Designing a minibinder against a Desulfovibrio PTS EIIB domain

An arginine stands in a loop at one end of this binding site, offering a positive charge beside a stretch of mostly hydrophobic helix. It belongs to our target, a PTS EIIB type-4 domain-containing protein from Desulfovibrio. Every structure and binding outcome here is a computer prediction, and none is measured in the lab.

The target sequence: MWFRVDNRLVHGQVIEAWLPYTGAKHLVVANDELATDLLRRQIVELAIPQRVITHFIPVRELAATLDACGDDSFVLFANCQDARRACDEGIEMPVLNMGNLHYGPDKLQLLPHVALSAQDREDLRIIQQHLVQLDFRCVPTENVRGSYDQLF

The starting binder, 93 residues long: MSGDVRRAFKRFLEKLEEPATGEELEAYRRFARFARRMLKLLESLKSEEEWRVLLESMEDLFDFDDSPEFQRAFREFVRELDELLRRREERER

The predicted pose of the binder on its target:
Amino acid sequence: MWFRVDNRLVHGQVIEAWLPYTGAKHLVVANDELATDLLRRQIVELAIPQRVITHFIPVRELAATLDACGDDSFVLFANCQDARRACDEGIEMPVLNMGNLHYGPDKLQLLPHVALSAQDREDLRIIQQHLVQLDFRCVPTENVRGSYDQLF
Amino acid sequence: MSGDVRRAFKRFLEKLEEPATGEELEAYRRFARFARRMLKLLESLKSEEEWRVLLESMEDLFDFDDSPEFQRAFREFVRELDELLRRREERER
Repeated sequence: MWFRVDNRLVHGQVIEAWLPYTGAKHLVVANDELATDLLRRQIVELAIPQRVITHFIPVRELAATLDACGDDSFVLFANCQDARRACDEGIEMPVLNMGNLHYGPDKLQLLPHVALSAQDREDLRIIQQHLVQLDFRCVPTENVRGSYDQLF
Repeated sequence: MSGDVRRAFKRFLEKLEEPATGEELEAYRRFARFARRMLKLLESLKSEEEWRVLLESMEDLFDFDDSPEFQRAFREFVRELDELLRRREERER
């Protein structure tokens, strides 16, 4: 089971790199706004390989969804706050991949693909208290050097 | 208007039929499947707002392909579709 934070949710990098790498049978997009955007969901589904069953759900429905889908699930959050909400609600995440967190003027640029606001850093600190290991690979084959455990 | 949009999209697809190898071939195959399914969706879209959502979503879904040829073709398609929508607005009541 895989968990990723990505401000863009579903895009080419997820479809072409992460889904094949994980072999996931279920793509679970846990996002309150997208869960009710029927047209955008339909369009995103067109880009997903037919072997993958896609679920668009609000964050609060994640536990029930994962109970039904099992370990062959790849979960996407739009931001660190939503990932923290899932942790606080009892979702077990051994590893959380830090995918795309966009640049901002008041953000700490940690990696080319990861910029963290003060709120993001607080959310990640709380997430790590749930014994979640952070993974900073942009793509599955990337080796990320250094430790980021002490940035929070 | 539906027929004009379908023809514009087919022209875009024709620009992407050039052979590719390795990872580039996989990207073309993925897009080709999306494009065939999208042609069916285009027949069901009825409002300018639905068309705008489609265009915005495509930009998110296909920013992964760094090919200058793909990006040029994609931008031409978006421009052509905008022109078709603008002309439709000028003609409809």

That arginine is the target's R8, and it forms a salt bridge with binder D63. A second salt bridge joins binder R30 to target E16. Helices 2 and 3 of the binder supply most of the other contacts, lying against the target helix that carries L39, I43, L46 and A47. Each design below edits the best binder so far, which we call the template, and is compared with it.

1. The L54R variant shows much poorer predicted binding. In the template, L54 on helix 3 rests against target I43, one hydrophobic side chain on another. With arginine there, the model cannot place the binder reliably. The likely problem is a long, charged side chain in a spot that offers it little polar company.

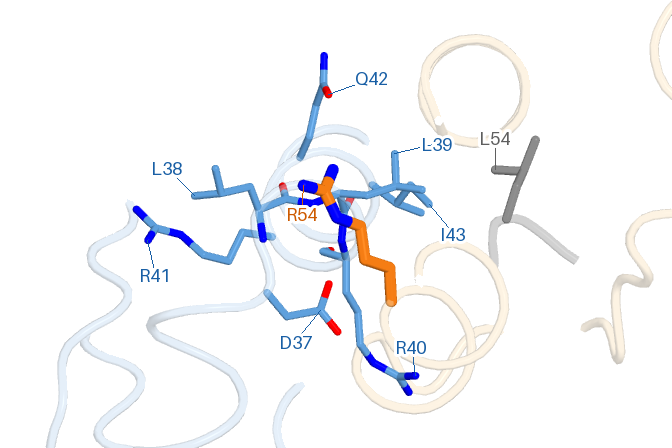
L54R laid onto the earlier design's pose near target L39, R40, Q42 and I43, with the old side chain gray, the new one orange and target residues blue. Throughout, dashed lines are the polar contacts of just the one model drawn; the description keeps to bonds found in a majority of the models.

2. The model suggests that S44R leaves affinity for the target higher than before. S44 on helix 2 has no lasting contact with the target, while the longer arginine just grazes target Q42. Binder L61 also picks up a contact with target V44. Reaching a polar neighbor may help, as may the extra hydrophobic packing. S44R joins the template.

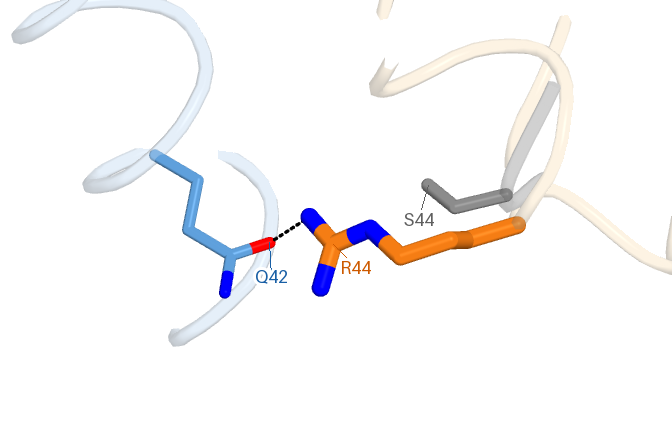
S44R beside target Q42.

3. Together, M38G and E50Y sharply weaken predicted binding. In the template, M38 on helix 2 brushes target L46, and E50 on helix 3 lies against target L39. The variant has no dependable bound structure. Glycine removes a side chain and tends to loosen helices, while tyrosine trades a charge for a bulky ring, so either could be responsible.

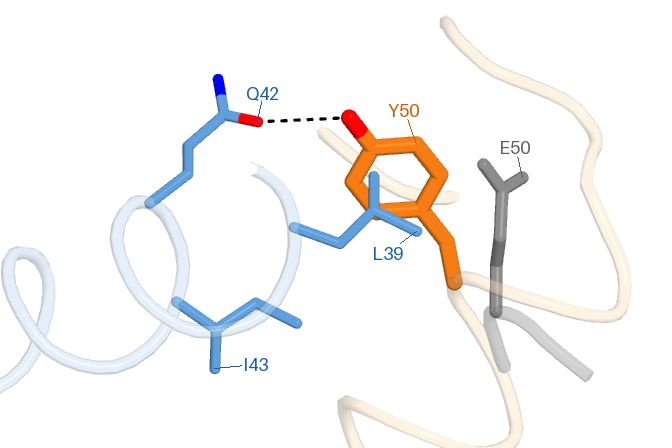
E50Y with target L39, Q42 and I43.

4. The binder bearing M38L and D60E falls far below the template in predicted binding. By now D60 on helix 3 makes a salt bridge with target R8 and a backbone-to-backbone hydrogen bond with target G12. Glutamate keeps the charge but adds a carbon, and leucine puts a branch in M38's place next to target L46. Both edits look mild, yet the model finds no convincing complex. A tight fit at either position could explain this.

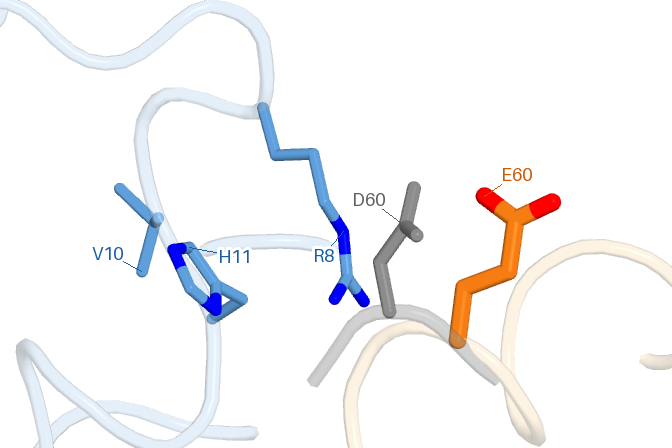
D60E near target R8, V10 and H11.

5. Here E50Y alone lowers predicted binding by a wide margin. The template's glutamate sits against target L39, and with tyrosine the binder's placement becomes uncertain. An aromatic ring beside a leucine sounds attractive, but this position may need a flexible or charged side chain. This edit would be enough to account for design 3, which leaves the effect of M38G unknown.

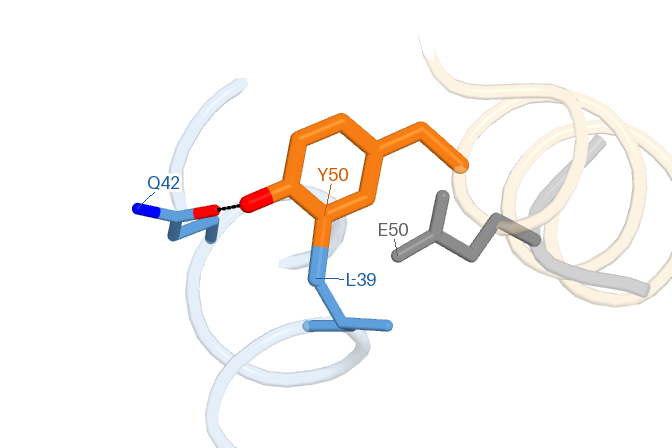
E50Y next to target L39 and Q42.

6. The L85I variant shows much better predicted binding. Position 85 is on helix 4, and neither leucine nor isoleucine keeps up any contact with the target, so the contacts do not explain the gain. One possibility is that moving the side chain's branch point adjusts how the binder's own helices fit together. L85I joins S44R in the template.

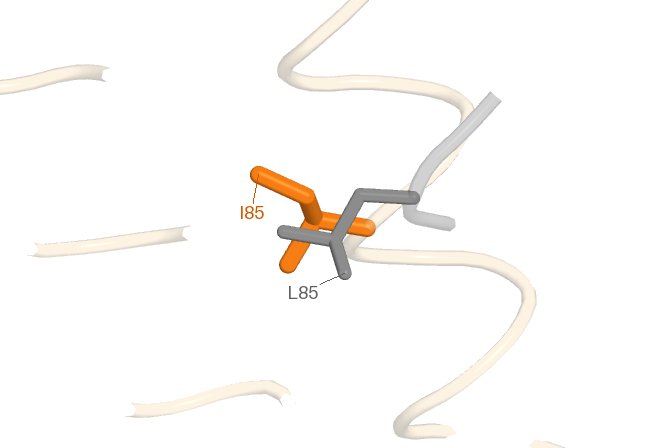
L85I, with no target residue close enough to be drawn.

7. The model suggests that E50Y with D60E leaves affinity far lower than before. The template uses E50 against target L39 and D60 against target R8 and G12, while the variant yields no trustworthy arrangement to inspect. Since E50Y is costly by itself, we still cannot say what the longer acid at position 60 does.

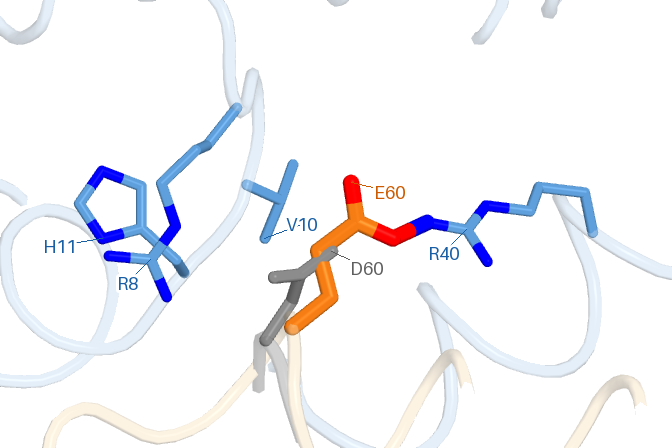
D60E with target R8, V10, H11 and R40.

8. F34W leaves predicted binding about unchanged. F34 on helix 2 covers target I43, L46 and A47. Tryptophan keeps all three contacts and adds a hydrogen bond to the backbone of I43, and binder L41 gains a contact with target L39. However, binder L61 loses touch with target V10, and binder D63 loses its hydrogen bond to the target's G12 backbone. The gains and losses seem to cancel, and the template keeps F34.

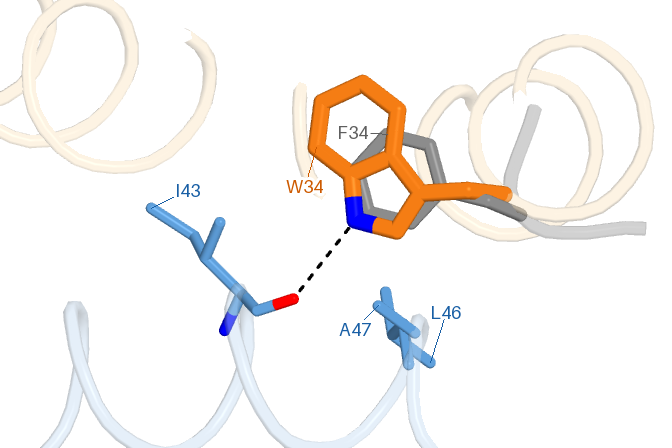
F34W against target I43, L46 and A47.

9. The binder bearing Y28V and L61M is predicted to bind far more weakly than the template. Position 28 on helix 2 has no consistent target contact with either side chain. L61 on helix 3 nestles among target V10, I43, V44 and A47, and methionine keeps all but V10. Binder D60 loses its bonds to target R8 and G12, and binder D63 also lets go of G12. Leucine's branched shape may hold this region against the target loop, though shrinking Y28 could also disturb the binder's fold.

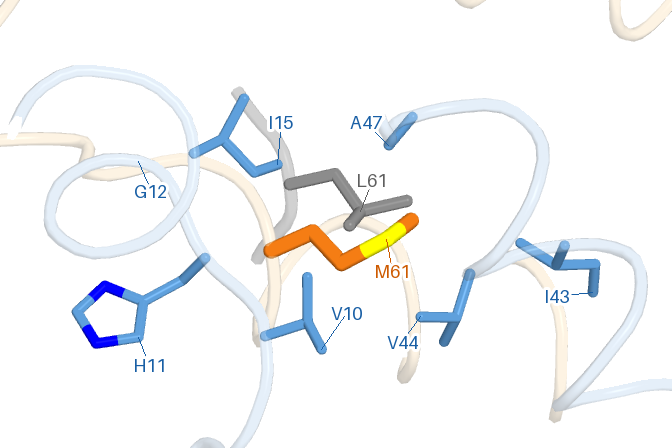
L61M among target V10, G12, I43, V44 and A47.

10. Here R37Y and M38L lower predicted binding steeply. Both positions are on helix 2 and touch target L46 in the template, where R37 also hydrogen-bonds to that residue's backbone. The model settles on no clear binding mode for the variant. Tyrosine may be unable to reproduce arginine's flexible reach, but M38L also appears in design 4 and is just as plausible a cause.

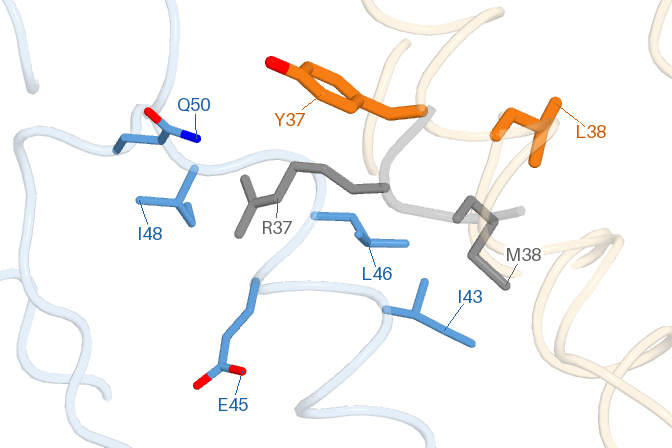
R37Y and M38L near target I43, E45, L46, I48 and Q50.

11. The variant with L45I and E83D shows better predicted binding. Position 45, in the loop between helices 2 and 3, contacts target L39 as either leucine or isoleucine. Position 83 on helix 4 forms no regular target contact as either acid. The unchanged contacts offer no explanation, and neither edit can take the credit alone. Both enter the template.

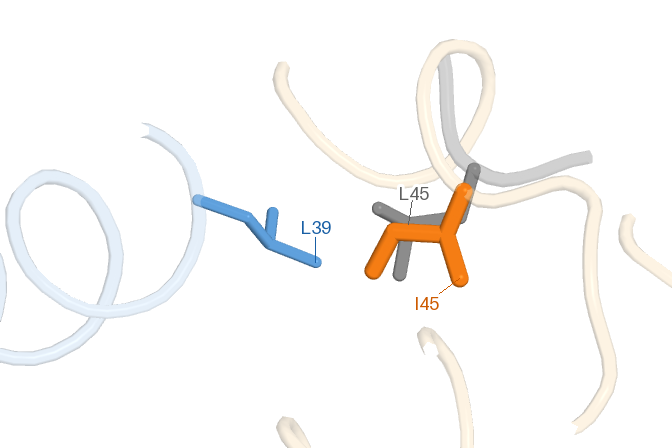
L45I beside target L39.

12. The model suggests that E50Y with V53L leaves affinity much lower than before. These helix 3 neighbors both touch target L39 in the template, and V53 also meets target R40. The variant cannot be positioned with confidence. Two larger side chains may crowd this patch, although E50Y could produce the loss unaided.

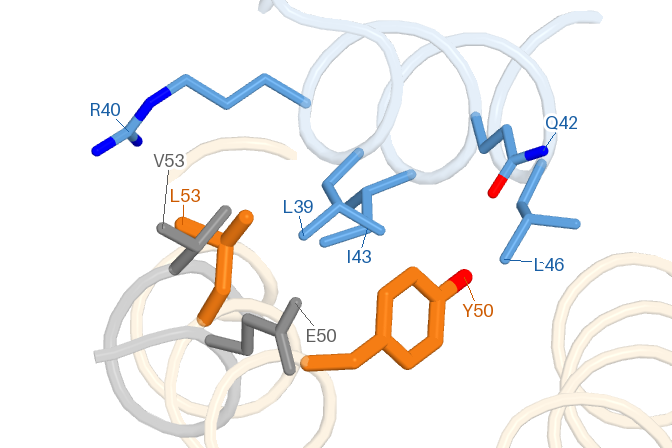
V53L and E50Y near target L39, R40, Q42, I43 and L46.

13. E50Y, applied alone to the current template, greatly weakens predicted binding. This time there is a structure to read: tyrosine lies against target L39 as glutamate does, but binder L61 loses its contact with target I43. The ring may shift how helix 3 sits, with a cost about three turns away.

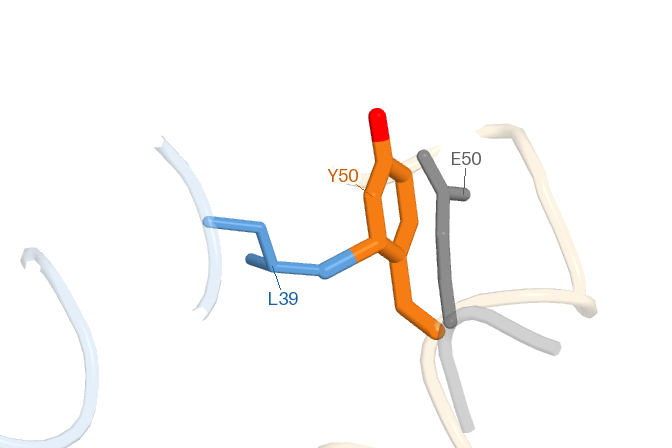
E50Y against target L39.

14. The binder bearing E50Y and R86E trails the template by a long way in predicted binding. The charge reversal at position 86 is on helix 4, with no sustained target contact before or after. Y50 now reaches target I43 as well as L39, and binder L41 gains target L46, but binder L61 again loses I43. Extra contacts do not guarantee a better fit, and the effect of R86E cannot be separated from that of the tyrosine.

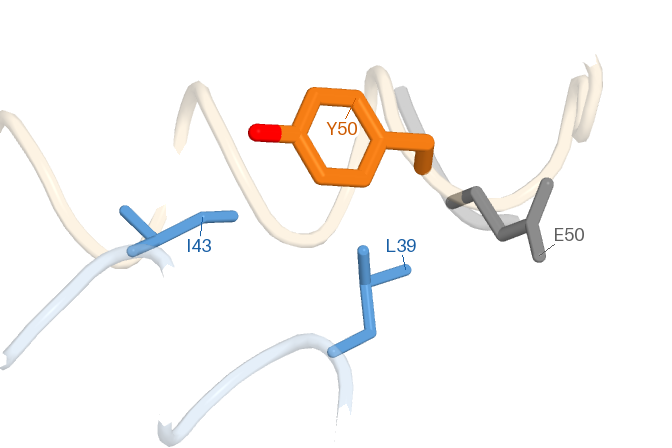
E50Y with target L39 and I43.

15. Here F34I and D63Q lower predicted binding substantially, and no reliable complex emerges. Isoleucine removes the ring that covers target I43, L46 and A47. Glutamine removes the charge from D63, a binder loop residue that pairs with target R8 and hydrogen-bonds to the target's G12 backbone. Either loss could matter.

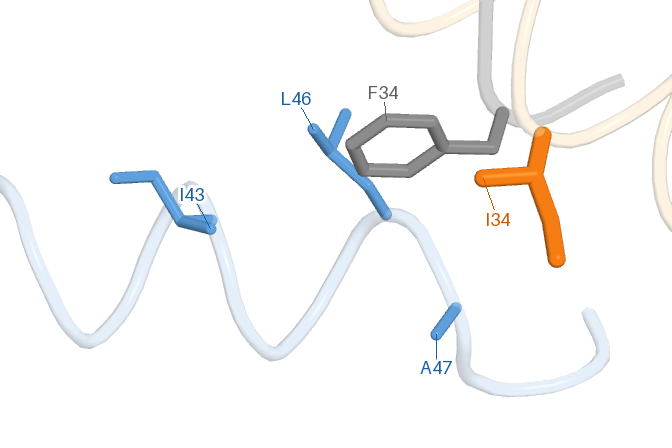
F34I beside target I43, L46 and A47.

The best binder overall is design 11, which carries S44R, L45I, E83D and L85I. It is predicted to bind far better than the starting binder, with a confidently modelled interface in which binder R44 hydrogen-bonds to target Q42.

The final sequence: MSGDVRRAFKRFLEKLEEPATGEELEAYRRFARFARRMLKLLERIKSEEEWRVLLESMEDLFDFDDSPEFQRAFREFVRELDDLIRRREERER

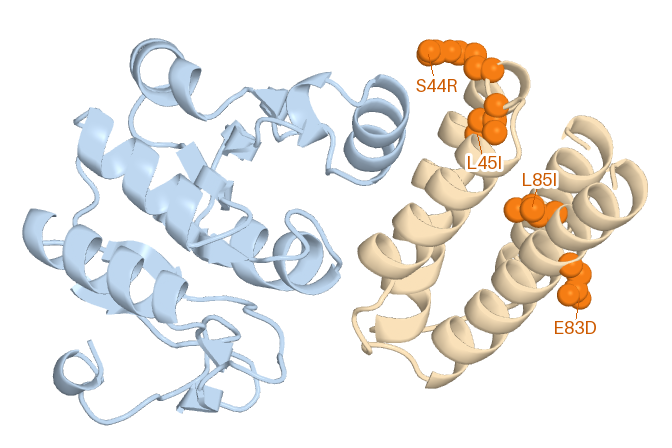
The whole final complex, with the target pale blue, the binder pale orange and side chains that differ from the start shown as orange spheres.

So what does this target want? The predictions favor a hydrophobic center over target I43, V44, L46 and A47, supplied by binder F34, M38, L54 and L61. Position 34 accepts either phenylalanine or tryptophan, and position 54 strongly prefers leucine to arginine. Binder I45, E50 and V53 cover target L39.

Around that center, the favored design places polar side chains opposite polar partners. Binder D60 and D63 pair with target R8 and hydrogen-bond to the target's G12 backbone. Binder R30 meets target E16, binder E56 meets target R40, and binder R37 holds the backbone of target L46. Arginine is favored over serine at position 44, and isoleucine over leucine at position 85, away from the interface.

The clearest edits to avoid are L54R and E50Y, each predicted to be very costly by itself. Edits at binder positions 28, 37, 38, 53, 60, 61, 63 and 86, along with F34I, lose ground only in pairs and are never tried alone, so the predictions favor leaving those residues in place without showing that each is essential.